# Side-chain recognition between a nanobody and a Panacea domain protein

The target was a bacterial antitoxin SocA-like Panacea domain-containing protein. Its binding site was largely helical, with a cluster of aromatic side chains flanked by charged residues and by the C-terminal stretch of the chain. The binder was a nanobody of 112 residues.

Target sequence: MATVLDVAEYILKKMGSVTAMKLQKLVYYSQAWSTVWDGDVIFPEKIEAWANGPVCPELFDAHKGKFHVTSVGGNPEAVSDVQKETVDEVIRYYGEETSQYLSDLTHSESPWKDARKGLSARKRGNQEITPSAMEEFYSSLPGS

Starting nanobody sequence: EVQLVESGGGLVQAGGSLRLSCVASGITGGLFLVAWYRQPPGNERDWVATIVGSRTYYADSVKGRFTVSRDNAKNTLYLQMNSLEPEDTATYYCWDRLRNIWGQGTLVTVSS

Computed backbone of the complex, before any changes:
Amino acid sequence: MATVLDVAEYILKKMGSVTAMKLQKLVYYSQAWSTVWDGDVIFPEKIEAWANGPVCPELFDAHKGKFHVTSVGGNPEAVSDVQKETVDEVIRYYGEETSQYLSDLTHSESPWKDARKGLSARKRGNQEITPSAMEEFYSSLPGS
Amino acid sequence: EVQLVESGGGLVQAGGSLRLSCVASGITGGLFLVAWYRQPPGNERDWVATIVGSRTYYADSVKGRFTVSRDNAKNTLYLQMNSLEPEDTATYYCWDRLRNIWGQGTLVTVSS
Repeated sequence: MATVLDVAEYILKKMGSVTAMKLQKLVYYSQAWSTVWDGDVIFPEKIEAWANGPVCPELFDAHKGKFHVTSVGGNPEAVSDVQKETVDEVIRYYGEETSQYLSDLTHSESPWKDARKGLSARKRGNQEITPSAMEEFYSSLPGS
Repeated sequence: EVQLVESGGGLVQAGGSLRLSCVASGITGGLFLVAWYRQPPGNERDWVATIVGSRTYYADSVKGRFTVSRDNAKNTLYLQMNSLEPEDTATYYCWDRLRNIWGQGTLVTVSS
């Protein structure tokens, strides 16, 4: 099973240098759409609802102190071909947006909002955004 | 500002084909989760088809007859409608779900 660092390294290989905040959001959306399109997560590491949006703490530790990230030491070859297709779609459609736009977008979506219930906008919080919460919300976006 | 504009509607005989377009302006990041809806005269708006990423989804009533596609270089969503039936008569709308923006609609009339 790929780790979050492997997915992040794959994203960085495809895009080059990105801001740490954008990298976190692209990793989040990759995991989220994997639950919908592929029926499972890409990586086992948990994603938490931080004040500025979804963050994987293990990825945060790998880029802590850097504004732009070029590598996190992962192995992109650990990402399967099916998973690469999912990540490529996420890069294509979210990757051109600013990190602030992506942060604002996650704040408007129930996976982050529900994990933040009862917290003010700036209060620290670390409740997990579960794979089931992601699957439930993002699977509902196609028509009904 | 972001706008969606549909075109390609018109009068067509049953069994015919039409291709609808929905052009987006003022967007960044392209069209990701976009859909076609239709409103038959005197009825509620019904879902027709959705494209999200590279995946497509269809209402049962149009499966096999309609094809949704997207050209992100042109920020354009398409609906290819084949084997049209009188029951397909409606105003067709495109919807960017993530931005919650609707087009103004294009009328399709299918005569028997």

Residues were numbered sequentially along each chain, without an antibody numbering scheme. All structures and effects on binding were computed, and none was measured. Each trial edited the running best, which at first was the starting design.

## 1. Positions 54 and 97

The edits were S to R at position 54 in CDR2 and R to E at position 97 in CDR3. Against the target, the variant was predicted to perform worse than the running best. Binder S54 had only grazed target E89, while binder R97 had rested against target L141. Although arginine might have complemented E89, the variant could not be placed reliably on the target, and neither edit could be singled out. Both were dropped.

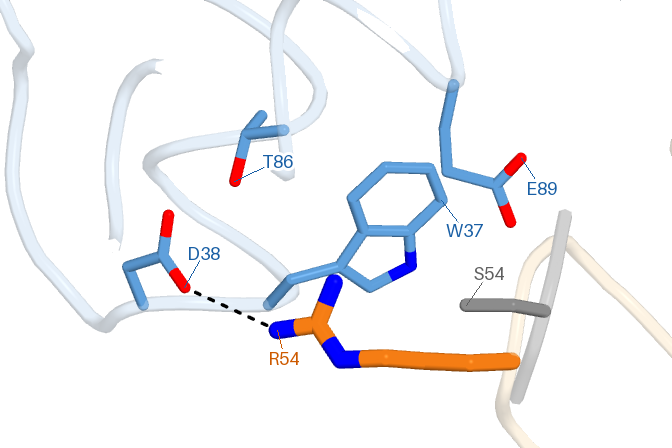
S to R at position 54 near target W37, D38, T86 and E89, with the old side chain gray, the new one orange and target residues blue. The close-ups each come from a single predicted structure, whose polar contacts are dashed; the text follows the consensus of the predictions, so the two can differ.

## 2. Position 55

The edit was R to I at position 55 in CDR2. This variant was predicted to bind less avidly than the running best and was set aside. Binder R55 had lain against target W37 and formed a salt bridge with target D38. No dependable arrangement emerged with isoleucine. Its short, branched, uncharged side chain may have been a poor match for an aromatic ring beside an acid.

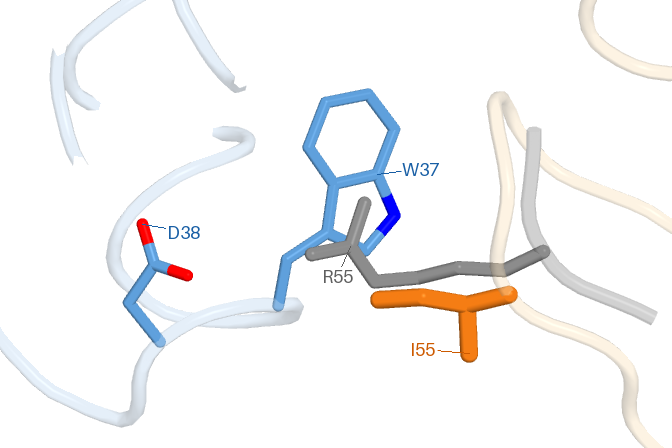
R to I at position 55, beside target W37 and D38.

## 3. Positions 31 and 97

The edits were L to F at position 31 in CDR1 and R to S at position 97. The variant's predicted grip on the target was looser than before. Binder L31 had barely reached target Y93, and serine lacked the long carbon chain with which binder R97 had met target L141. Lost packing was one possible cause, but the variant's placement was uncertain and the two effects were inseparable. Neither edit was kept.

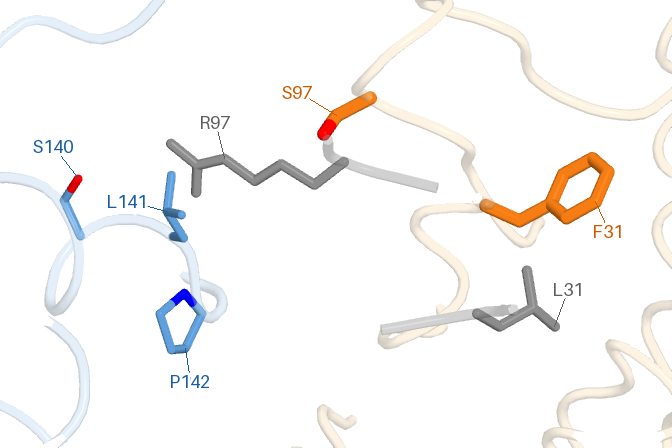
R to S at position 97 and L to F at position 31, laid onto the earlier design's pose, with target S140, L141 and P142.

## 4. Position 31

The edit was L to I at position 31. The variant behaved in the calculation as a compromised binder and was discarded. Isoleucine retained leucine's size and hydrophobicity while moving the branch nearer the backbone, yet no credible complex was obtained. The marginal contact between binder L31 and target Y93 did not explain this sensitivity.

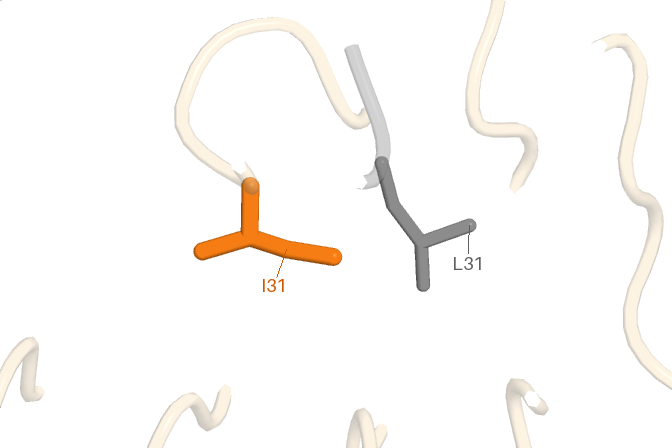
L to I at position 31, with no target residue close enough to be drawn.

## 5. Positions 32 and 57

The edits were F to Y at position 32 in CDR1 and Y to P at position 57 in CDR2. Carrying both, the binder was predicted to be impaired relative to the running best. Binder F32 had nestled among target W33, W37, Y93 and Y94, and binder Y57 had touched target P142. The variant's position was unresolved. A hydroxyl might have crowded the aromatic cluster, or proline might have distorted the binder's backbone. The pair was rejected.

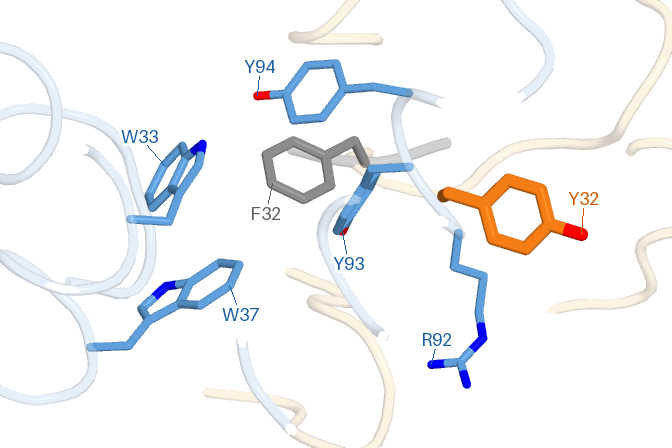
F to Y at position 32, among target W33, W37, R92, Y93 and Y94.

## 6. Positions 54 and 97

The edits were S to R at position 54 and R to A at position 97. The variant was computed to perform worse against the target than the running best. Alanine offered little to replace the contact of binder R97 with target L141, and no trustworthy model showed whether binder R54 reached target E89. Because trial 1 shared the edit at position 54, either position could have been responsible. The starting design remained the running best.

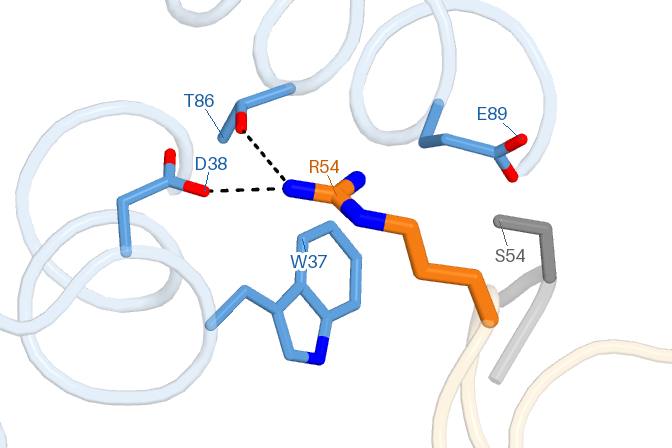
S to R at position 54, near target W37, D38, T86 and E89.

## 7. Position 55

The edit was R to K at position 55. The variant was expected to bind about as well as the running best. Binder K55 still leaned on target W37, but the salt bridge with target D38 disappeared. That bridge therefore seemed dispensable. Read alongside the isoleucine result, this suggested that a long, flexible, positive side chain suited the tryptophan ring. Arginine was retained.

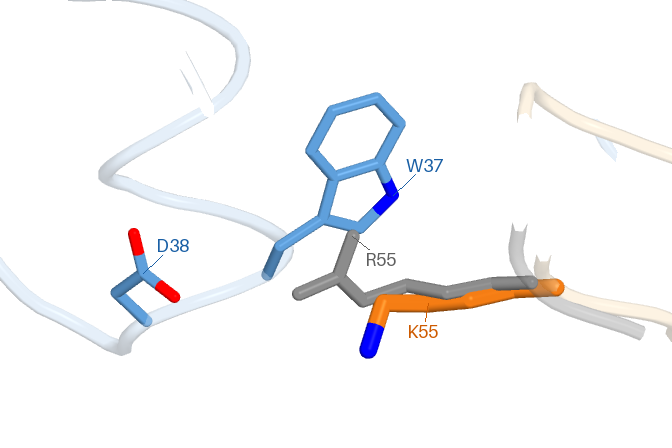
R to K at position 55, beside target W37 and D38.

## 8. Position 97

The edit was R to Y at position 97. The variant's modelled grip was tighter than before, and it became the running best. Binder Y97 preserved the contact with target L141 and added a hydrogen bond to target E109. Tyrosine plausibly served both needs, presenting a broad ring to the leucine and a hydroxyl to the carboxylate. The glutamate, serine and alanine tried earlier lacked that combination, although each had come with another edit.

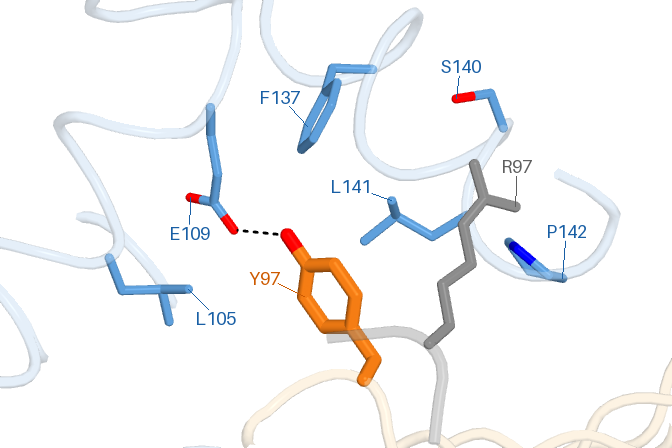
R to Y at position 97, near target L105, E109, L141 and P142.

## 9. Position 53

The edit was G to A at position 53 in CDR2. The variant was predicted to behave as a binder equivalent to the running best. Binder G53 had skimmed target E89 and Y93, whereas alanine settled against both and against target W37. Elsewhere, framework residue N72 of the binder lost its packing with target R92, perhaps offsetting the gain. The edit was not adopted.

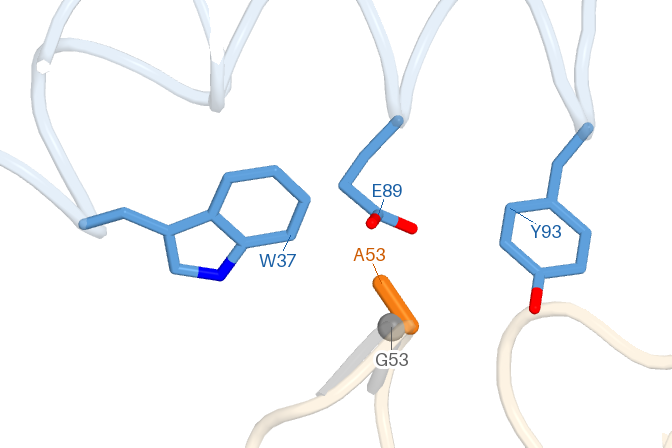
G to A at position 53, beside target W37, E89 and Y93.

## 10. Positions 52 and 98

The edits were V to L at position 52 in CDR2 and L to F at position 98 in CDR3. With these, predicted binding was severely impaired relative to the running best. Binder V52 had fitted against target W33, W37 and P142. Binder L98 had contacted target Y94 and made a backbone hydrogen bond to target Y101. No reliable placement was found for the variant, possibly because one or both larger side chains overfilled their spaces. Both edits were discarded.

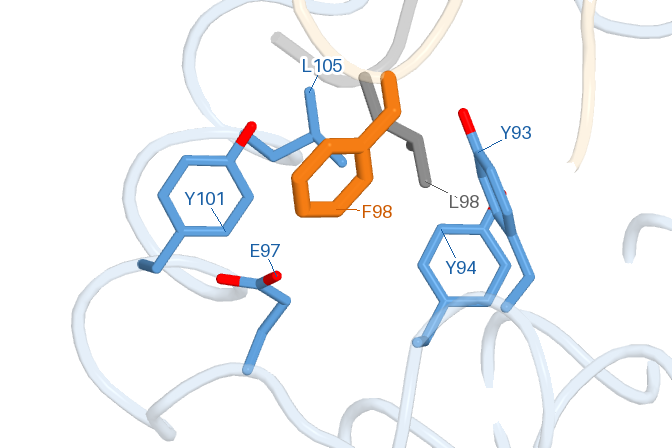
L to F at position 98, near target Y93, Y94, E97, Y101 and L105.

## 11. Position 50

The edit was T to Y at position 50 in CDR2. Against the target, the variant was predicted to perform far worse than the running best and was not retained. Binder T50 had touched target P142 and hydrogen-bonded to its backbone. The much longer tyrosine would have needed a different arrangement, and none was established with confidence in this sequence background.

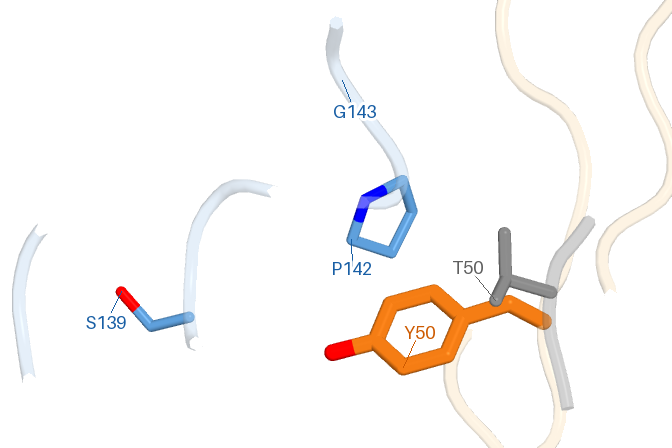
T to Y at position 50, near target S139, P142 and G143.

## 12. Positions 33 and 55

The edits were L to Y at position 33 in CDR1 and R to F at position 55. The variant was predicted to bind far less avidly than the running best. Binder L33 had spanned target W33 and L141, while binder R55 had continued to lean on target W37. The variant's orientation was uncertain. Crowding at position 33 and loss of a flexible cation at position 55 were both plausible causes. Neither edit was carried forward.

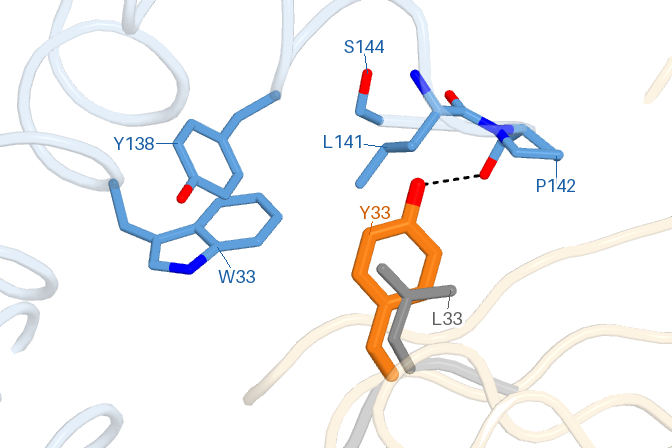
L to Y at position 33, near target W33, Y138, L141, P142 and S144.

## 13. Positions 33 and 55

The edits were L to M at position 33 and R to N at position 55. The computed grip was far looser than before, again without a dependable complex. Methionine stayed hydrophobic but changed the shape offered to target W33 and L141, and asparagine left a short, neutral side chain facing target W37. Either could have mattered. The design from trial 8 remained the running best.

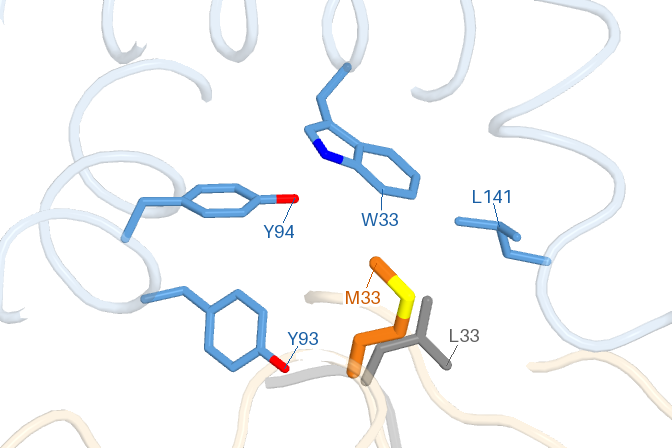
L to M at position 33, near target W33, Y93, Y94 and L141.

## 14. Positions 50 and 99

The edits were T to Y at position 50 and R to H at position 99 in CDR3. The variant behaved in the prediction as a greatly improved binder and became the running best. Binder Y50 stayed against target P142, but its hydrogen bond went to the backbone of target S139. Binder H99 hydrogen-bonded to target E97, replacing arginine's salt bridge.

The surroundings of target P142 also reorganized. Binder A35 and Y37 came against it, and Y37 hydrogen-bonded to its backbone. Binder W47 lost its own bond to that backbone and its contact with target G143, while binder V52 left the proline.

Aromatic rings often pair well with proline, but the same tyrosine alone had fared far worse in trial 11. Histidine at position 99 thus appeared to make it acceptable, for reasons the contacts did not reveal. Histidine was not tried alone.

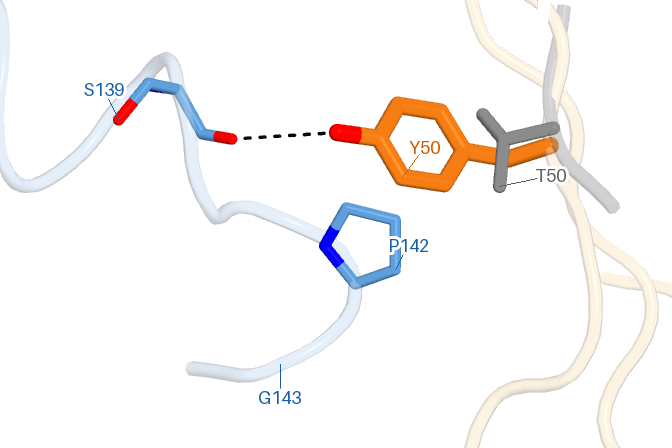
T to Y at position 50, near target S139, P142 and G143.

## 15. Positions 29 and 53

The edits were G to S at position 29 in CDR1 and G to A at position 53. Carrying both, the binder was improved in predicted binding, and it replaced the running best. Binder G29 had brushed target R92 and Y93, whereas S29 made a backbone hydrogen bond to R92. Binder A53 met target W37, where glycine had only grazed target E89. Replacing flexible glycines may also have steadied the loops. Alanine alone had made little difference in trial 9, but in another background, so credit could not be assigned to serine alone.

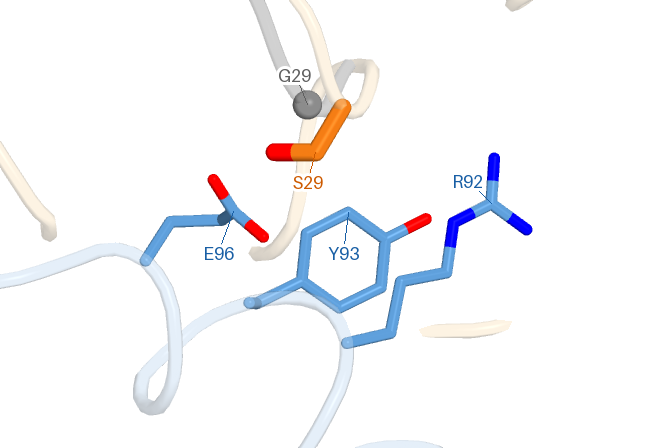
G to S at position 29, near target R92, Y93 and E96.

## What the predictions favored

The best design overall came from trial 15 and carried S29, Y50, A53, Y97 and H99. Its predicted binding was far better than that of the start, with a confidently modelled interface.

Final nanobody sequence: EVQLVESGGGLVQAGGSLRLSCVASGITSGLFLVAWYRQPPGNERDWVAYIVASRTYYADSVKGRFTVSRDNAKNTLYLQMNSLEPEDTATYYCWDYLHNIWGQGTLVTVSS

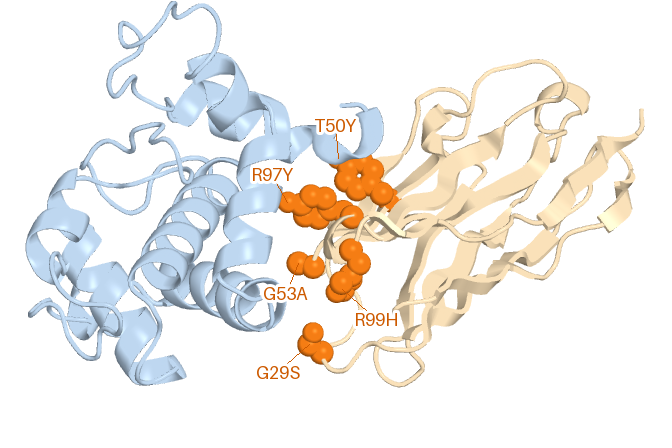
The whole final complex, with the target pale blue, the binder pale orange and side chains that differ from the start as orange spheres.

The predictions favored close hydrophobic packing around the target's aromatic cluster of W33, W37, Y93 and Y94. Binder F32 lay among these rings, supported by aliphatic L33, V52, A53 and L98 and by a long, positive side chain at position 55. Binder position 97 suited tyrosine, whose ring met target Y94, L105 and L141 and which hydrogen-bonded to target Y94 and E109.

Target P142 provided a second anchor, surrounded by binder A35, Y37, W47, Y50 and W95, with Y50 favored only alongside H99. Additional hydrogen bonds ran from binder H99 to target E97 and from the backbone of binder S29 to target R92. Neither starting salt bridge was needed.

The predictions argued against isoleucine at binder positions 31 and 55, and against Y50 with R99 still present. More tentatively, because the edits came in pairs, they discouraged arginine at 54, proline at 57, small or acidic residues at 97, and larger or reshaped side chains at 32, 33, 52 and 98.